# Editing a minibinder against a CpXC domain-containing protein

The target is a CpXC domain-containing protein from Chloroflexota.

Target sequence: MIRVTCFRCRRRFELDPVWVGVELQRQRSRGKSPRHFQAHCPACRAINKISVDEMRKDLEAVSEAIAAALAQQEGAEPAPDSPQPSTAS

Starting binder: SERDEEFDREFIEEIADNLADDLADRLEEINEERFERAERQYPEFRELGEELRAAIRASGGDREALRRFFLEALLRQPDAERINDAKLFFRAII

Predicted complex (target, then binder):
């Protein structure tokens, strides 16, 4: 899990690295190369800016799961309206 | 040390790009019920909802035109909290 401390309300929450990796790859398949990931705090809904480079080790640790999730979605379009999975502390 | 550094122009451009792509991909699913629901949840953005309706009609769903609309809409918000809330409003529609 990727741990984030909200810059606004200071609550800790976690992101599923497989979900993050799938979203990042979807953006890359559209020719984008974003430097940041947009993570909404589950408590205050503030948009947290998270460096893609800082998540690299977490994403590499689940790279096979990301690849498997992408393979299962190759016939379906992305679902961008779903909230990120999170656990508030 | 400035909180507004969190929402620099590059990040706002990334937000606008994502909104435009997602809207263009899902344009056929957008209807008045989505707008009305979002405007009930965020009544302070009702005027922005009217602007988005007009932008969709004028652009015909063109990604670049939609990207410019979202970018200008977010950049004219007075602070980071309003930028955040404007994005949430647009996400509620898309």
């Amino acid at each position: 899990m990727i741990r984030v401390t909200c810059f606004r309300c200071r609550r800790r929450f976690e992101l599923d690295p497989v979900w993050v990796g799938v979203e990042l790859q979807r953006q890359r398949s559209r020719g984008k190369s974003p430097r940041h990931f947009q993570a909404h705090c589950p408590a205050c809904r503030a948009i947290n800016k998270i460096s893609v480079d800082e998540m690299r080790k977490d994403l590499e640790a689940v790279s096979e799961a990301i690849a498997a999730a992408l393979a299962q979605q190759e016939g379906a379009e992305p679902a961008p309206d779903s909230p990120q999975p999170s656990t508030a502390s | 040390s400035e909180r507004d550094e969190e929402f620099d122009r590059e990040f706002i451009e990334e937000i606008a790009d994502n909104l435009a792509d997602d809207l263009a991909d899902r344009l056929e699913e957008i209807n008045e019920e989505r707008f009305e629901r979002a405007e009930r949840q965020y009544p302070e953005f009702r005027e922005l909802g009217e602007e988005l309706r007009a932008a969709i009609r004028a652009s015909g769903g063109d990604r670049e035109a939609l990207r410019r609309f979202f970018l200008e809409a977010l950049l004219r918000q007075p602070d980071a909290e309003r930028i955040n809330d404007a994005k949430l409003f647009f996400r509620a529609i898309i």

Every structure and outcome here is a computed prediction, unconfirmed by experiment.

## Helices 2 and 6

Problem: Summarise how I15L with D22K affects binding to the target.

Solution: Predicted binding is greatly reduced, so the starting binder remains the working design. Binder Ile15 rests on target Gln38, and binder Asp22 forms salt bridges with target Arg26 and Arg30. Lysine may repel those arginines, but the mutant cannot be placed reliably and neither edit is isolated.

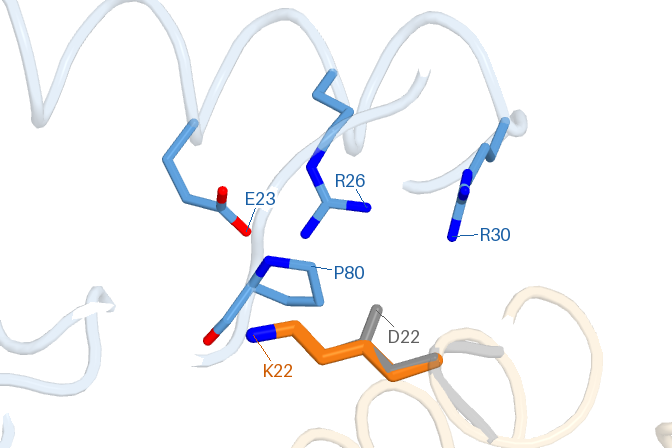
D22K, overlaid on the earlier pose, has its old side chain gray and new one orange, with target Arg26 and Arg30 blue. Dashes in these pictures mark polar contacts in a single prediction; the discussion ignores those that don't recur across predictions.

Problem: Is binding enhanced by E14L with A80G?

Solution: No, predicted binding is sharply diminished, and the pose is uncertain. Binder Glu14 hydrogen-bonds to target His36 and the backbone of target Arg35, which leucine's side chain cannot do. Binder Ala80 only grazes target Arg8, though glycine could loosen helix 6.

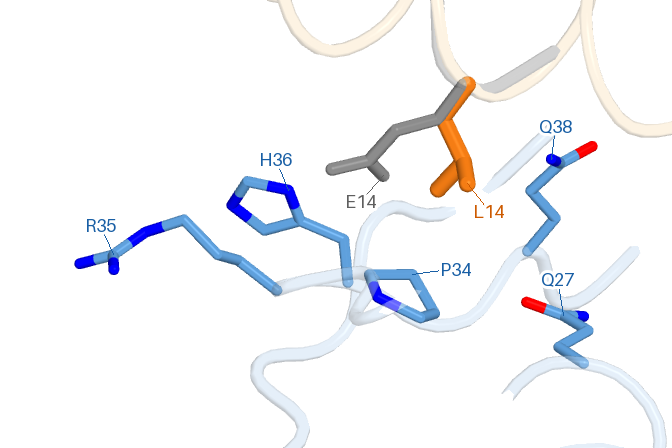
E14L is overlaid on the earlier pose near target Pro34, Arg35 and His36.

Problem: Does D62S with K87A damage the interface?

Solution: No, predicted binding benefits greatly, and both edits enter the working design. Binder Lys87 hydrogen-bonds to target Gln38 and His40, whereas alanine merely brushes target Ile47. Removing a long, positive side chain may suit this arginine-rich surface. Binder position 62 makes no lasting contact before or after, but its share remains unknown.

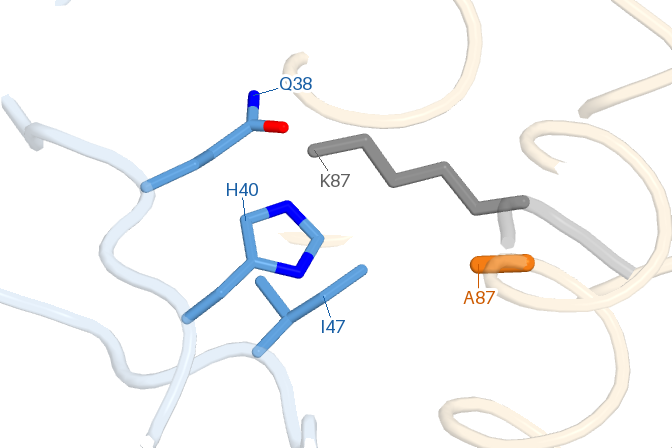
K87A is shown with target Gln38, His40 and Ile47.

## The charged side chains

Problem: Summarise the binding consequence of E2K with E10T.

Solution: Predicted binding is essentially unaltered, and neither edit is kept. Binder Glu10 loses its salt bridge to target Arg35, which suggests that this pair is dispensable. Binder position 2 stays off the interface.

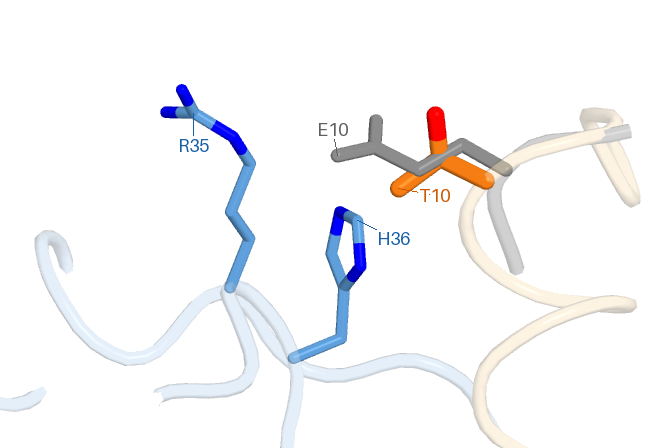
E10T is shown with target Arg35 and His36.

Problem: Is binding enhanced by E10V with L88M?

Solution: No, predicted binding is diminished. Binder Leu88 lies against target Arg45 and Ile47, while methionine keeps only Arg45. Binder Val10 lacks the bridge to target Arg35, but so does the tolerated threonine. The lost packing or valine's poor fit to helices may be responsible.

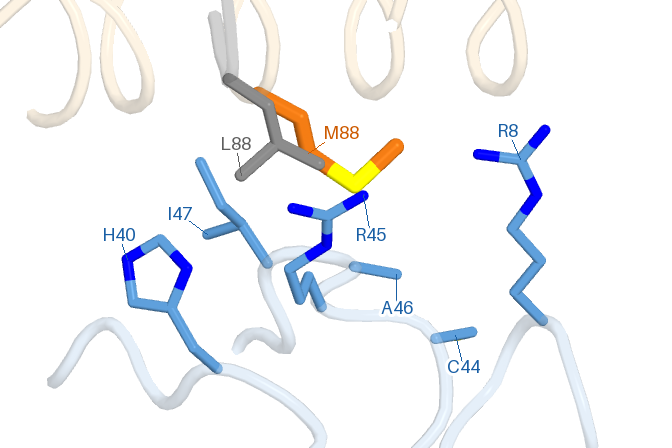
L88M is shown with target Arg45 and Ile47.

Problem: Can you tell whether R26E with E81A damages the interface?

Solution: Binding is expected to hold, and the working design stays. Binder Glu81 gives up its salt bridge to target Arg8, while binder Asn18 gains contact with target Gln38, possibly compensating. Binder position 26 has no steady partner either way.

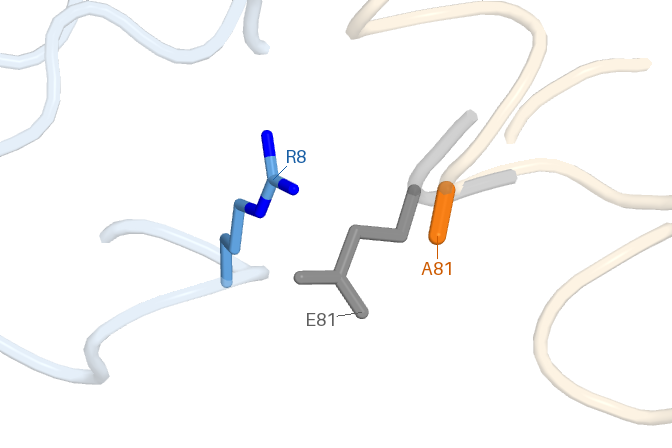
E81A is shown with target Arg8.

Problem: Summarise what D17E with E81Q does to binding.

Solution: Predicted binding is about the same, and neither edit is kept. Binder Glu17 touches target Lys32 without the former salt bridge. Binder Gln81 replaces the bridge to target Arg8 with packing and a backbone hydrogen bond. Neither charge pair seems essential.

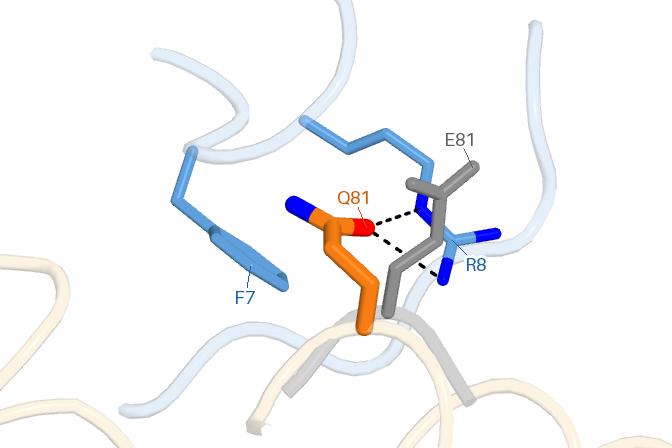
E81Q is shown with target Phe7 and Arg8.

## Facing the target's strands

Problem: Is binding enhanced by F11I with N18S?

Solution: No, predicted binding falls steeply, leaving no dependable pose. Binder Phe11 spans target His36, Gln38, Ile47, Asn48 and Lys49, a patch the smaller isoleucine probably cannot cover. Serine may also miss the hydrogen bond from binder Asn18 to target Lys32.

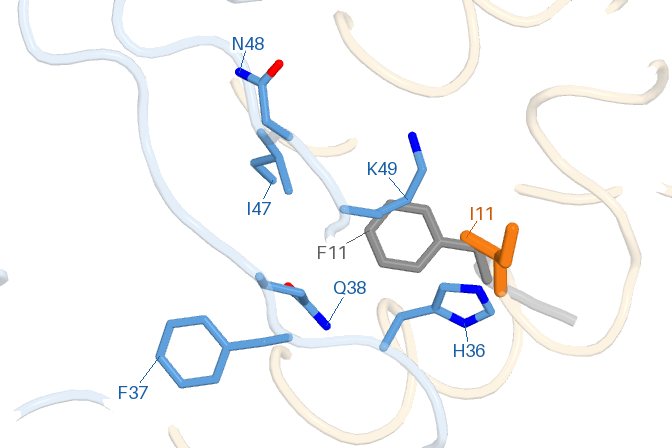
F11I is shown with target His36, Gln38, Ile47 and Lys49.

Problem: Does E14I with D25Q damage the interface?

Solution: Yes, predicted binding suffers badly, and the placement is unclear. In the working design, binder Glu14 hydrogen-bonds to the target's His36 side chain and its Arg35 and His36 backbone. Isoleucine has no polar tip for this, and glutamine removes the charge pairing binder Asp25 with target Arg30. Either loss could matter.

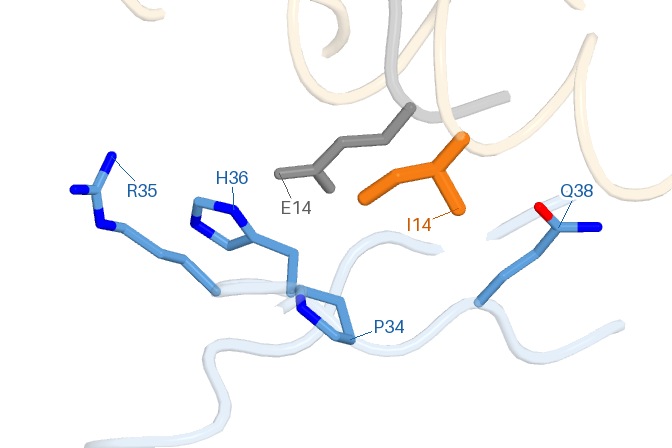
E14I is shown with target Pro34, Arg35 and His36.

Problem: Summarise the binding consequence of E5N with E14A.

Solution: Predicted binding is greatly reduced. Binder Ala14 retains only a backbone hydrogen bond to target Gln38, and binder Asp8 loses its bridge to target Lys49. New contacts, including binder Asn5 against target Phe7, apparently cannot compensate.

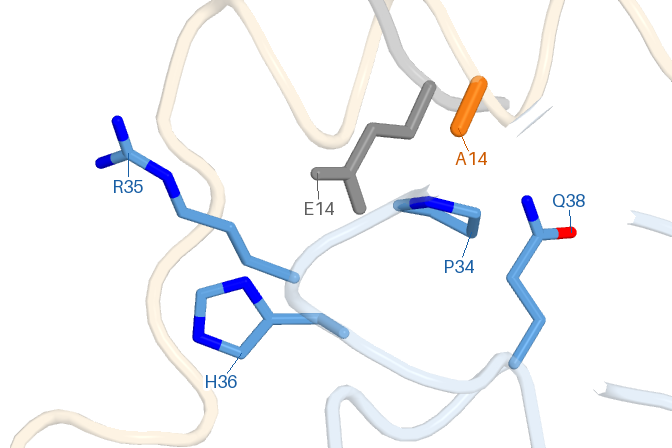
E14A is shown with target Arg35, His36 and Gln38.

Problem: Is binding enhanced by E14Y with N84R?

Solution: No, predicted binding is much weaker, with no trustworthy pose. Binder Asn84 nestles against target Phe7, Ala46 and Ile47, hydrogen-bonding to the backbone of Ile47. Arginine may crowd that site, while tyrosine probably disrupts binder Glu14's network.

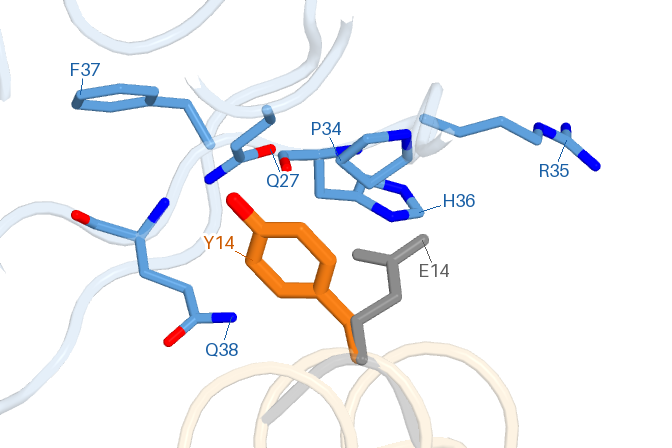
E14Y is overlaid on the earlier pose near target Pro34, Arg35 and His36.

Problem: Can you tell whether N84Y alone damages the interface?

Solution: Yes, predicted binding suffers severely, which isolates binder Asn84 as important. No reliable pose emerges, but a bulky ring plausibly cannot fit where the small amide bonds to the backbone of target Ile47.

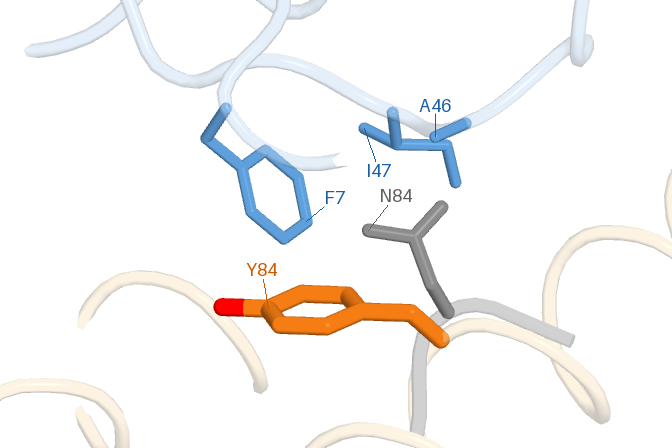
N84Y is shown with target Phe7, Ala46 and Ile47.

Problem: Summarise how E10A with E14Q affects binding.

Solution: Predicted binding is greatly reduced. Binder Ala10 leaves target Arg35, and binder Gln14 loses hydrogen bonds to the target's Arg35 backbone and His36 side chain. Since position 10 tolerates threonine, E14Q is the likelier cause.

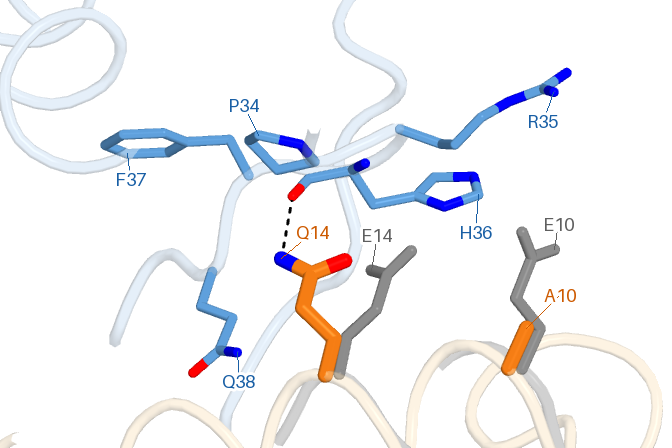
E14Q and E10A are shown with target Arg35 and His36.

## Around the binder's chain ends and helix 2

Problem: Is binding enhanced by R91Q?

Solution: Yes, predicted binding is enhanced, and the edit joins the working design. Binder Arg91 has no steady partner, whereas glutamine hydrogen-bonds to target His40. Both the new bond and the lower positive charge may help.

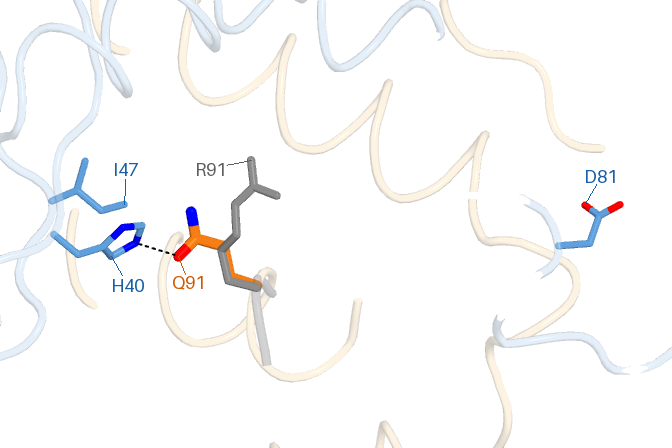
R91Q is shown with target His40, Ile47 and Asp81.

Problem: Does F7M with Y42I damage the interface?

Solution: No, predicted binding benefits, and both edits are carried forward. Binder Phe7 leans on target Phe7, while methionine only skims it and target Ile47. Binder position 42 loses a faint contact with target Arg45. These lighter contacts do not explain the gain, although binder Arg3's new hydrogen bond to the backbone of target Arg8 might.

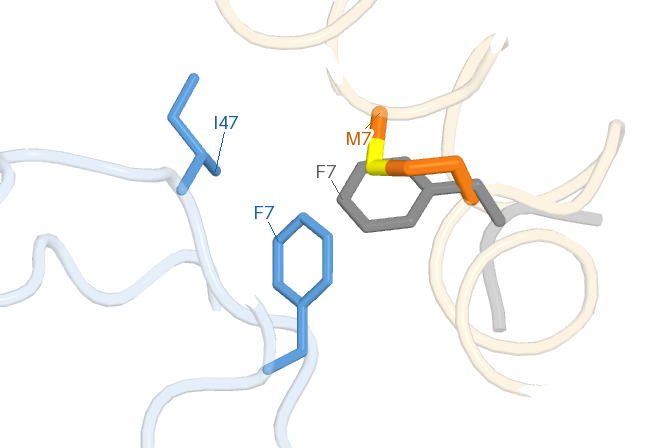
F7M is shown with target Phe7 and Ile47.

Problem: Summarise the binding consequence of F11W with E50R.

Solution: Predicted binding drops sharply. Binder Trp11 keeps phenylalanine's partners, but binder Arg3 loses target Phe7 and Arg8, and binder Glu5 loses its backbone bond to target Lys49. The larger ring may displace helix 1. Binder position 50 makes no steady contact, though its charge reversal could contribute.

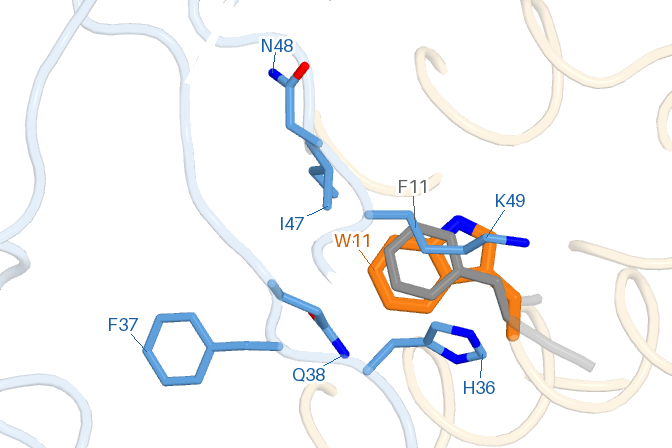
F11W is shown with target His36, Gln38, Ile47 and Lys49.

Problem: Is binding enhanced by R3K?

Solution: No, predicted binding is essentially unaltered, so arginine stays. Binder Lys3 still rests against target Phe7 but lacks the hydrogen bond to target Arg8. That bond alone therefore seems unlikely to explain the earlier gain.

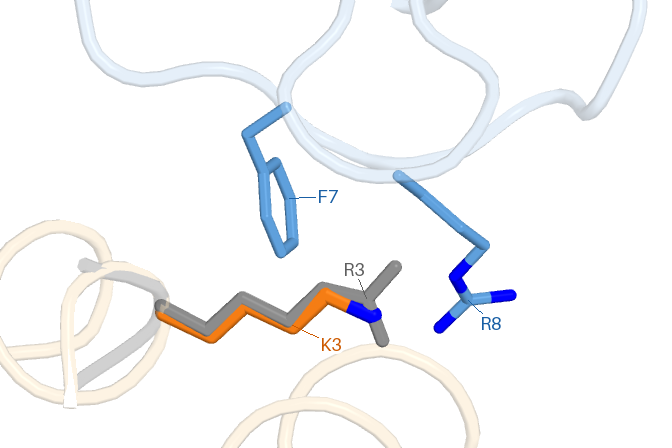
R3K is shown with target Phe7 and Arg8.

Problem: Can you tell whether E14Q alone damages the interface?

Solution: Yes, predicted binding suffers greatly. Binder Gln14 still reaches the target's Pro34 and His36 backbone, but loses hydrogen bonds to its Arg35, Gln38 and His36 side chain. Glutamine is nearly glutamate's size, so the charged carboxylate, with two accepting oxygens, appears to be what counts.

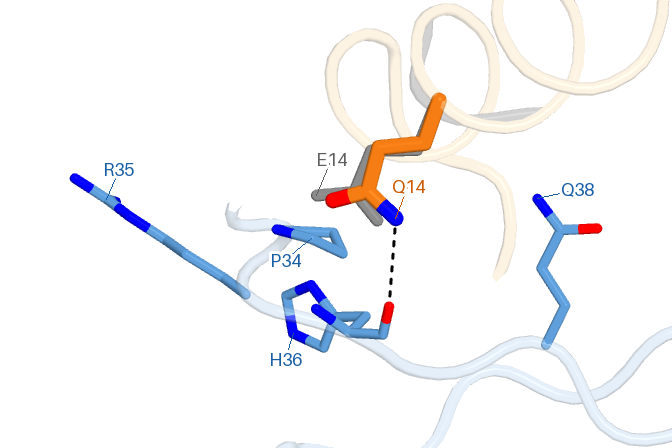
E14Q is shown with target Pro34, Arg35, His36 and Gln38.

Problem: Summarise what E14S with N18Q does to binding.

Solution: Predicted binding is far weaker, and the mutant has no convincing placement. Serine is probably too short, as well as uncharged, to replace binder Glu14. Lengthening binder Asn18 may also disturb its bond to target Lys32.

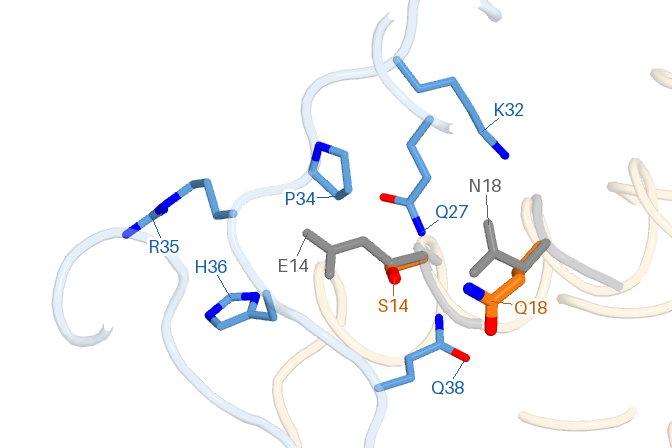
E14S and N18Q are overlaid on the earlier pose near target Lys32, Arg35 and His36.

## The whole interface

The best design carries F7M, Y42I, D62S, K87A and R91Q, and is predicted to bind far better than the starting binder.

Final sequence: SERDEEMDREFIEEIADNLADDLADRLEEINEERFERAERQIPEFRELGEELRAAIRASGGSREALRRFFLEALLRQPDAERINDAALFFQAII

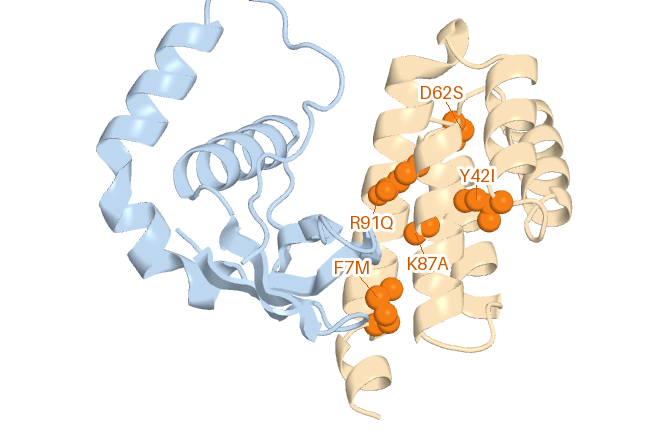
The final complex shows the target pale blue, the binder pale orange and the altered side chains as orange spheres.

The predictions favor a binder with glutamate at 14 for target Arg35 and His36, and a small amide at 84 for the backbone of target Ile47. They also favor phenylalanine at 11 across the target's strands, though that evidence comes from paired edits. Glutamine at binder position 91 adds a bond to target His40, and acidic residues along helix 2 complement target Arg30 and Lys32. Binder Ala87 and Met7 are each favored alongside a companion edit.

Binder positions 3, 10, 17 and 81 tolerate some change. The predictions argue against replacing binder Glu14, even with glutamine, or putting bulk at 84, and less certainly against resizing residue 11 or placing positive charge opposite the target's arginines.